The target is a DUF6979 family protein from Erwiniaceae, possibly a single domain of it.

Target sequence: MHKYSKAALITVEACASNLHLNLDDEWDKAIKTLGVSDKSCPKLAFKGLCSEGMVKGINPDRCLFKRESKNKNYAVKAANLLLTGHEADAKTLWGNVIHEKKAHNGQMFIVINLYNAGLLQKSNKSAE

Starting nanobody, numbered sequentially along the chain: QVQLVESGGGLVQAGGSLRLSCAASGRTSSIKAMGWFRQAPGKEREFVAAINLMIERTYYADSVKGRFTISRDNAKNTVYLQMNSLKPEDTAVYYCAAKEGPIFTSSAEKYDYWGQGTQVTVSS

The predicted pose of the binder on its target:
Amino acid sequence: MHKYSKAALITVEACASNLHLNLDDEWDKAIKTLGVSDKSCPKLAFKGLCSEGMVKGINPDRCLFKRESKNKNYAVKAANLLLTGHEADAKTLWGNVIHEKKAHNGQMFIVINLYNAGLLQKSNKSAE
Amino acid sequence: QVQLVESGGGLVQAGGSLRLSCAASGRTSSIKAMGWFRQAPGKEREFVAAINLMIERTYYADSVKGRFTISRDNAKNTVYLQMNSLKPEDTAVYYCAAKEGPIFTSSAEKYDYWGQGTQVTVSS
Repeated sequence: MHKYSKAALITVEACASNLHLNLDDEWDKAIKTLGVSDKSCPKLAFKGLCSEGMVKGINPDRCLFKRESKNKNYAVKAANLLLTGHEADAKTLWGNVIHEKKAHNGQMFIVINLYNAGLLQKSNKSAE
Repeated sequence: QVQLVESGGGLVQAGGSLRLSCAASGRTSSIKAMGWFRQAPGKEREFVAAINLMIERTYYADSVKGRFTISRDNAKNTVYLQMNSLKPEDTAVYYCAAKEGPIFTSSAEKYDYWGQGTQVTVSS
């Protein structure tokens, strides 16, 4: 499994099981345990999904970082494609959300692995 | 569409050890977590141990921590329960359970698939 995707799954498991844990701290602990550097592309894809309420077990209010990012937008678009039945591999999914020549840097692996884990849901942020 | 088969139960003296196995077959790609529950006569089914198959994180009931270990086969979809320092209170039918969601729960009602159970009897 892609290590940053595993970090996302570890972070969701911890935070869904204990509502007092900080999402950012658990992400940082997970990447350290997996021996990987803190890369912004997969991190912002993951946190972007969480901040939109698209990750089961994670309340968007737990997301302290509210900064707009392209990686959040890519992740949200890809998650919505998967949730409406447009299943694809990472390369195809990246092509559907990127409109210029730009290298994929793990964002779609985050989305795909959360989807395959049954952890993606439609955004519920605006319904509250 | 998923079948679970337990094995390894039996009669053992207090202080002894047993290893339970649970083999999953069928559409096993949908299974994200597996665990063990137990039921003594006249009691409700209680949580024993669980493993998140995606990240291999493990969970234990307080009554078995330090004595029981859940693990999985690298070949996939088989989990084990190593039971050490067994007590008469551990006497029960042990059930393997599986669910399609990975997030831990000790609530039996949240598990989608169940085995038929294997008897563990611990004599004093």

All structures and binding effects described here are computed predictions, and none has been measured.

The first design changes the binder's methionine 54 to tryptophan and tyrosine 59 to arginine, both in CDR2. It comes out far behind the starting nanobody, the initial reference, in the prediction. Met54 packs against the target's Met1, Leu9 and Ala117, while Tyr59 lies against target Glu13 and hydrogen bonds to it. The variant has no reliable binding pose. Tryptophan may be too bulky, or arginine a poor replacement for the ring, but the two effects cannot be separated.

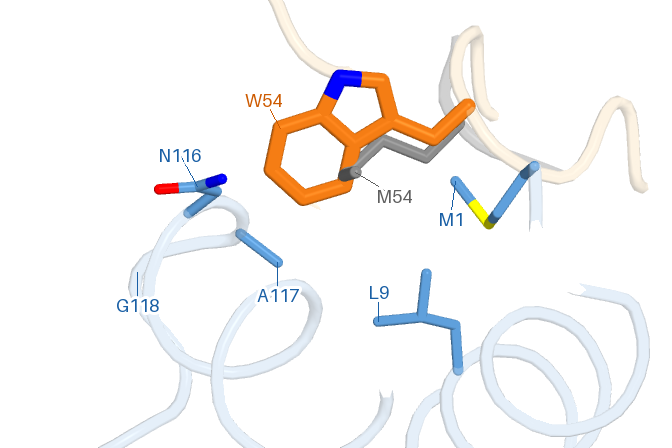
Methionine 54 to tryptophan near target Met1, Leu9 and Ala117, with the old side chain gray, the new one orange and target residues blue. Here and below, any dashes link polar atoms that lie close in one sampled model; only those that persist from model to model count as bonds in the text.

In CDR3, glutamate 100 to isoleucine with proline 102 to tryptophan leaves the design far behind in the prediction. Glu100 only grazes the target's Ala117, whereas Pro102 rests on Ala117 and Leu119. Both replacements offer more nonpolar surface, yet the model cannot place the binder with confidence, and the responsible substitution is unknown.

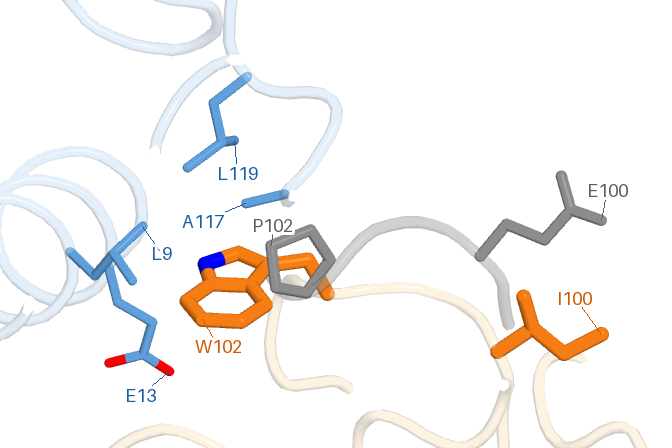
Proline 102 to tryptophan and glutamate 100 to isoleucine, with target Leu9, Ala117 and Leu119.

Tyrosine 59 to serine, combined with isoleucine 103 to tyrosine in CDR3, also comes out far behind. Serine keeps a hydroxyl but probably lacks the reach of Tyr59 toward the target's Glu13. Ile103 packs against target Ala16 and Leu119, where tyrosine would bring a polar group to a nonpolar patch. Without a dependable pose, both explanations remain conjecture.

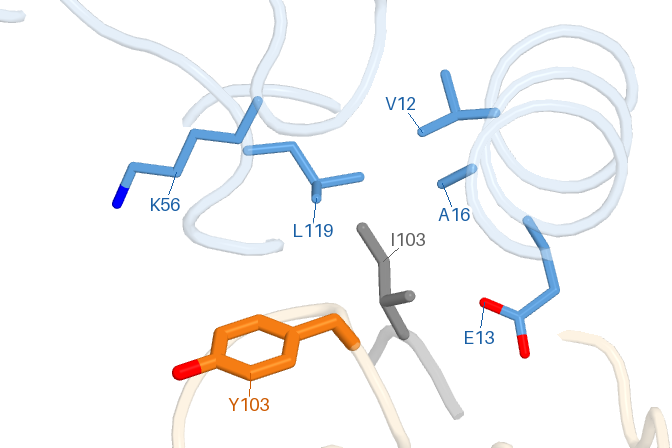
Isoleucine 103 to tyrosine, overlaid on the earlier design's pose, with target Val12, Ala16 and Leu119.

With isoleucine 103 to phenylalanine alone, the prediction puts the design behind the reference. Phenylalanine is nonpolar, like the target's Ala16 and Leu119 that Ile103 touches, but no convincing pose emerges. A flat ring may fit poorly with the loop as it stands.

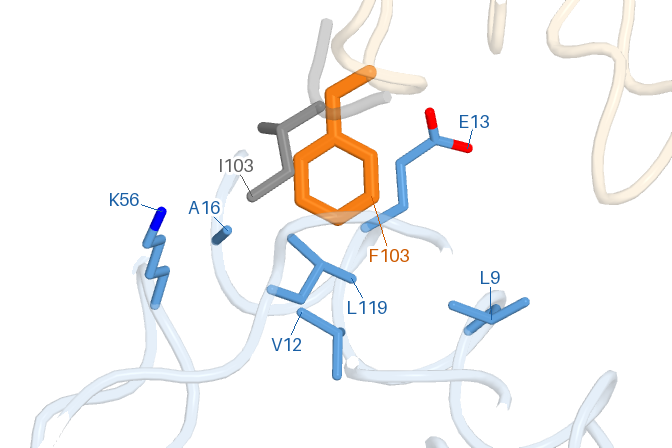
Isoleucine 103 to phenylalanine, with target Val12, Ala16, Lys56 and Leu119.

Changing asparagine 52 to arginine in CDR2 sends the design far behind. Asn52 hydrogen bonds to the target's Glu13. Arginine could in principle form a salt bridge there, but the binder's placement becomes uncertain. The longer side chain may lack room, in which case a complementary charge would be of little use.

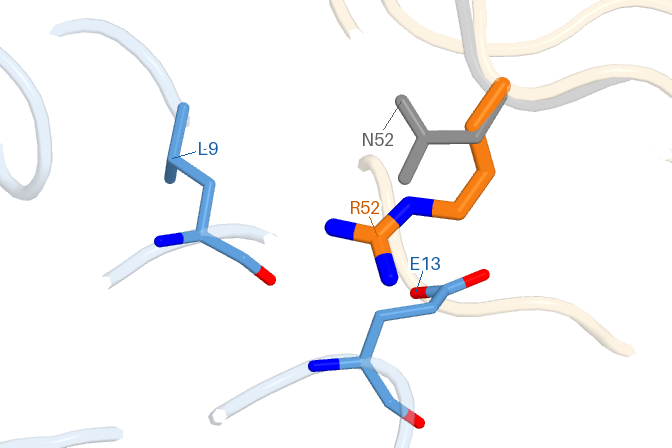
Asparagine 52 to arginine, overlaid on the earlier design's pose, with target Leu9 and Glu13.

Arginine 57 to isoleucine, also in CDR2, comes out ahead in the prediction. Arg57 merely brushes the target's Ile10 and Glu13, whereas Ile57 packs against Ile10. A compact hydrophobic side chain appears to suit this helix face better than a long, charged one that makes little contact. This design becomes the reference.

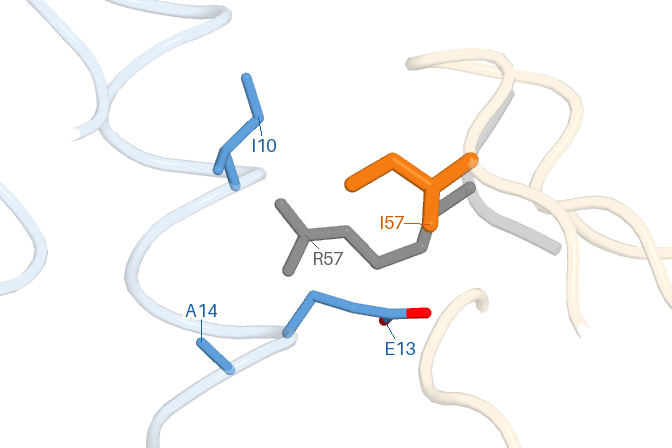
Arginine 57 to isoleucine, with target Ile10, Glu13 and Ala14.

The next design pairs asparagine 52 to aspartate with methionine 54 to isoleucine, and falls far behind. No trustworthy pose is found. Aspartate replaces a hydrogen bond donor to the target's Glu13 with a like charge, which may repel it. Isoleucine, branched near the backbone, may also fit less easily than Met54 against target Met1, Leu9 and Ala117.

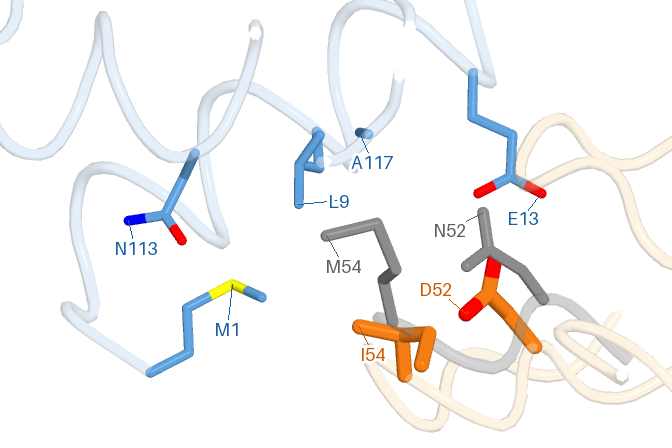
Methionine 54 to isoleucine and asparagine 52 to aspartate, with target Met1, Leu9, Glu13 and Ala117.

Isoleucine 55 to leucine and tyrosine 59 to serine together come out far behind the reference. In CDR2, Ile55 lies along the target's Lys6, Leu9, Ile10 and Glu13. Leucine alters the shape of that contact, while serine removes the ring that meets Glu13. The variant cannot be positioned reliably, and either loss could be the cause.

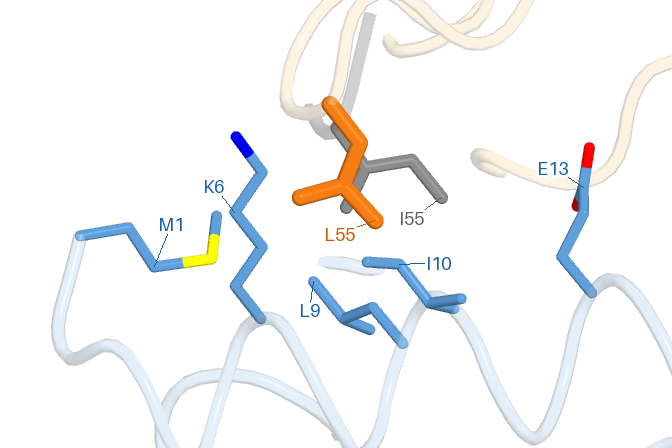
Isoleucine 55 to leucine, overlaid on the earlier design's pose, with target Lys6, Leu9, Ile10 and Glu13.

Methionine 54 to leucine with glutamate 56 to aspartate, both in CDR2, moves the design ahead in the prediction. Leu54 keeps the hydrophobic packing against the target's Leu9 and Ala117 but loses Met1. Neither Glu56 nor Asp56 of the binder touches the target consistently, so the contacts do not account for the gain. Both substitutions are carried into the new reference.

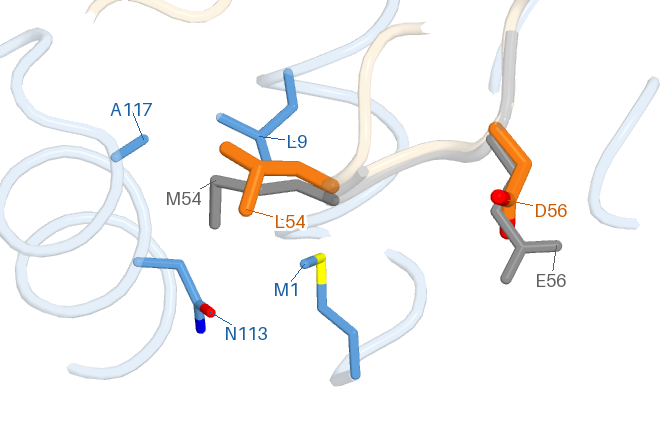
Methionine 54 to leucine and glutamate 56 to aspartate, with target Met1, Leu9 and Ala117.

On this reference, isoleucine 103 to phenylalanine comes out behind. The ring retains the target's Ala16 and Leu119 and also reaches its Val12, Lys56 and Gly57. However, the binder's Leu54 loses contact with target Leu9. The wider contact in CDR3 may therefore come at the expense of the fit in CDR2.

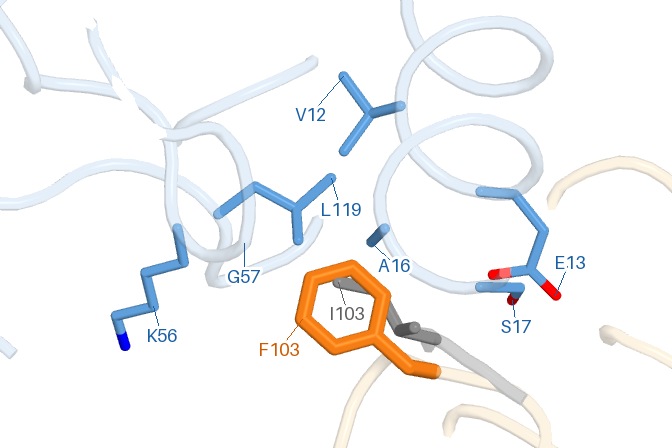
Isoleucine 103 to phenylalanine, with target Val12, Ala16, Lys56, Gly57 and Leu119.

For lysine 32 to isoleucine, in CDR1, the predicted result is far behind the reference. Lys32 packs against the target's Ala117, which Ile32 hardly reaches. Lysine has a long hydrocarbon stem beneath its charge, and that length seems to matter more here than overall hydrophobicity.

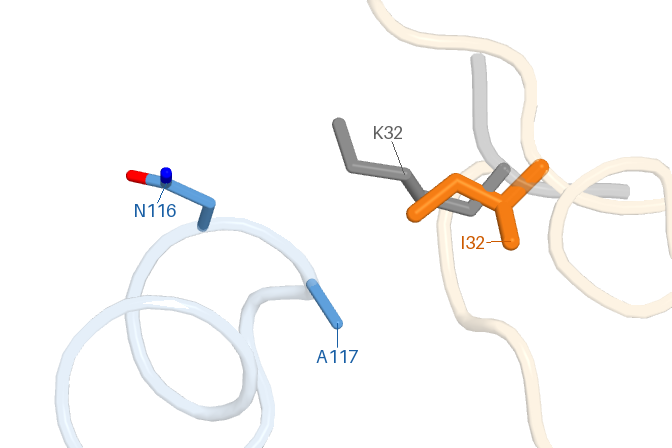
Lysine 32 to isoleucine, with target Asn116 and Ala117.

A design with isoleucine 103 to valine and phenylalanine 104 to threonine, both in CDR3, lands far behind. The shorter Val103 still touches the target's Ala16 but no longer Leu119. Thr104 preserves the backbone hydrogen bond that Phe104 makes to target Glu13 and adds one from its side chain. Meanwhile, the binder's Leu54 parts from target Leu9. The new polar contact apparently cannot make up for the lost packing.

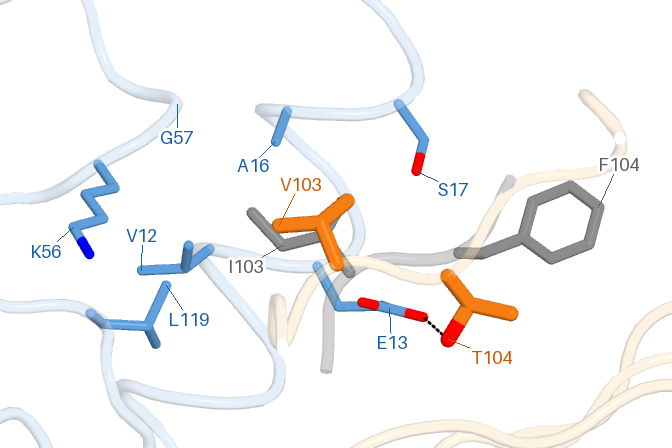
Isoleucine 103 to valine and phenylalanine 104 to threonine, with target Glu13, Ala16 and Leu119.

The prediction places asparagine 52 to glycine with leucine 54 to glutamate far behind the reference. Glycine has no side chain to bond to the target's Glu13, and glutamate brings a charge to where Leu54 meets target Leu9 and Ala117. Burying that charge would probably be costly, although no reliable pose is available to show it.

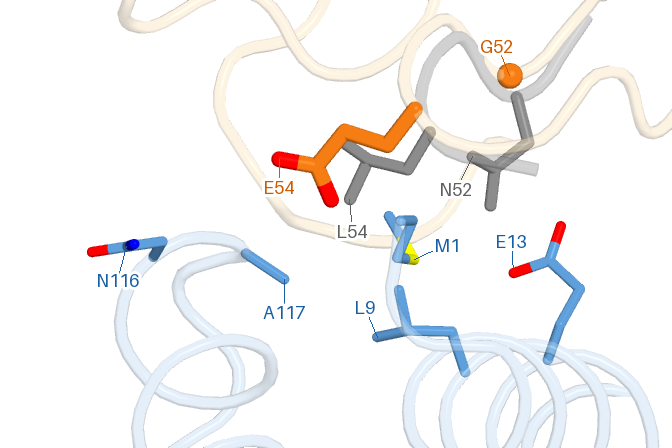
Leucine 54 to glutamate and asparagine 52 to glycine, overlaid on the earlier design's pose, with target Leu9, Glu13 and Ala117.

Isoleucine 103 to leucine with phenylalanine 104 to lysine likewise comes out far behind. Leu103 keeps the target's Ala16 and Leu119 and adds Val12. Lys104 retains the backbone hydrogen bond to target Glu13 and lies against Glu13 and Ser17. These contacts do not explain the setback. One possibility is that the Phe104 ring supports the shape of the loop.

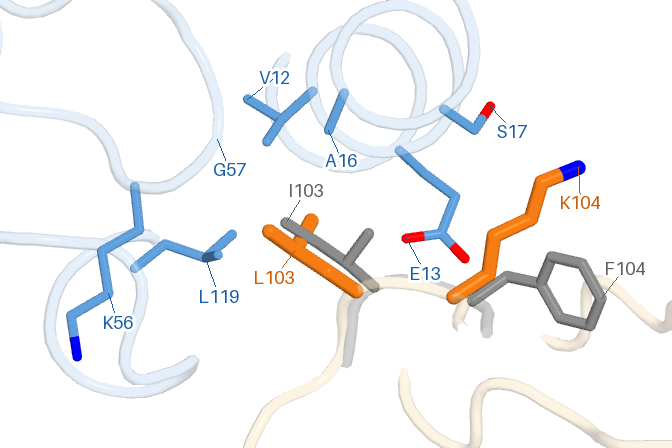
Isoleucine 103 to leucine and phenylalanine 104 to lysine, with target Val12, Glu13, Ala16, Ser17 and Leu119.

Changing both proline 102 to phenylalanine and isoleucine 103 to phenylalanine puts the design far ahead in the prediction. In the reference, Pro102 packs only on the target's Leu119, while Phe102 extends to Leu9 and Glu13 as well. Phe103 adds target Val12 and Lys56 to its contacts with Ala16 and Leu119.

CDR2 adjusts too. The binder's Leu54 gains target Met1, and its Asp56 forms a salt bridge with target Lys6. In exchange, Asn52 loses its hydrogen bond to target Glu13, Tyr59 stops packing on that residue, and Ile55 leaves target Lys6. Because Phe103 alone falls behind on the same reference, the gain depends on Phe102, though whether Phe102 would suffice alone is untested. Its ring may fill space that proline leaves open, or losing proline may let the loop seat both rings. The pair is carried into the new reference.

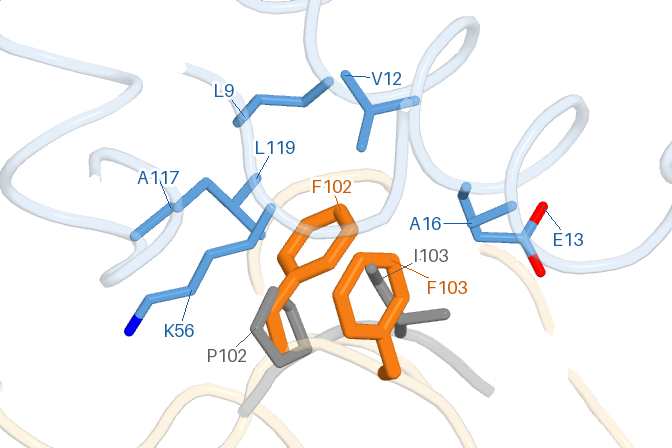
Proline 102 to phenylalanine and isoleucine 103 to phenylalanine, with target Leu9, Val12, Glu13, Ala16, Lys56 and Leu119.

With isoleucine 55 to leucine and aspartate 56 to lysine, the design comes out far behind. Leu55 touches the same target residues as Ile55, namely Leu9, Ile10 and Glu13. The binder's Lys56, however, gives up the salt bridge to target Lys6 and finds no lasting partner, and Leu54 loses target Met1 and Leu9. Charge reversal is a plausible cause, but a contribution from Leu55 cannot be excluded.

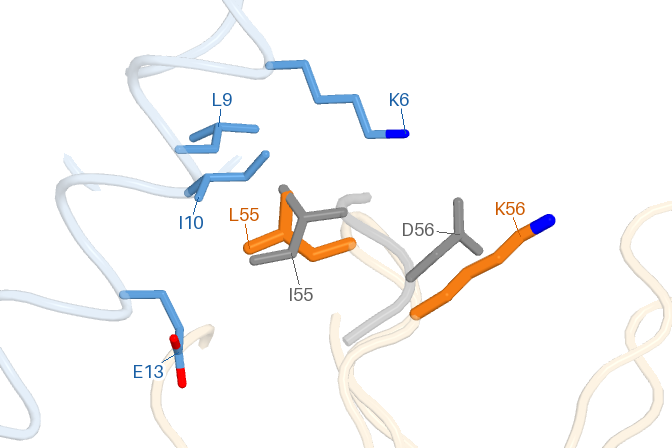
Isoleucine 55 to leucine and aspartate 56 to lysine, with target Lys6, Leu9, Ile10 and Glu13.

The best design overall combines methionine 54 to leucine, glutamate 56 to aspartate, arginine 57 to isoleucine, proline 102 to phenylalanine and isoleucine 103 to phenylalanine. It comes out far ahead of the starting nanobody in the prediction, with a confidently modelled interface.

Its sequence is: QVQLVESGGGLVQAGGSLRLSCAASGRTSSIKAMGWFRQAPGKEREFVAAINLLIDITYYADSVKGRFTISRDNAKNTVYLQMNSLKPEDTAVYYCAAKEGFFFTSSAEKYDYWGQGTQVTVSS

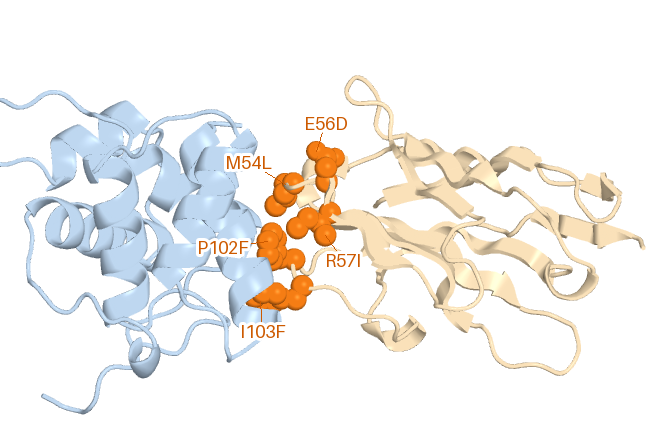
The whole final complex, with the target pale blue, the binder pale orange and side chains that differ from the start as orange spheres.

The predictions favor a binder that covers the target's helical Leu9, Ile10, Val12, Ala16 and Ala117, and its loop residues Met1 and Leu119, with well-fitted nonpolar side chains. In CDR3, this means phenylalanine at 102 alongside phenylalanine at 103. In CDR2, it means leucine at 54 and isoleucine at 55 and 57, the last of which ends up against target Glu13. Around this packing, the favored design has Tyr59 hydrogen bonding to target Glu13, Asp56 pairing with target Lys6, and the long Lys32 reaching target Ala117.

The predictions argue against arginine at binder position 52, isoleucine at 32, and phenylalanine at 103 while proline remains at 102. Evidence from paired substitutions, which is less certain, also discourages tryptophan or glutamate at 54, a positive charge at 56, and replacing Tyr59 or Phe104. Added contacts alone are a poor guide, since several designs gain them and still fall behind. The predictions favor substitutions that let CDR2 and CDR3 pack against the target together.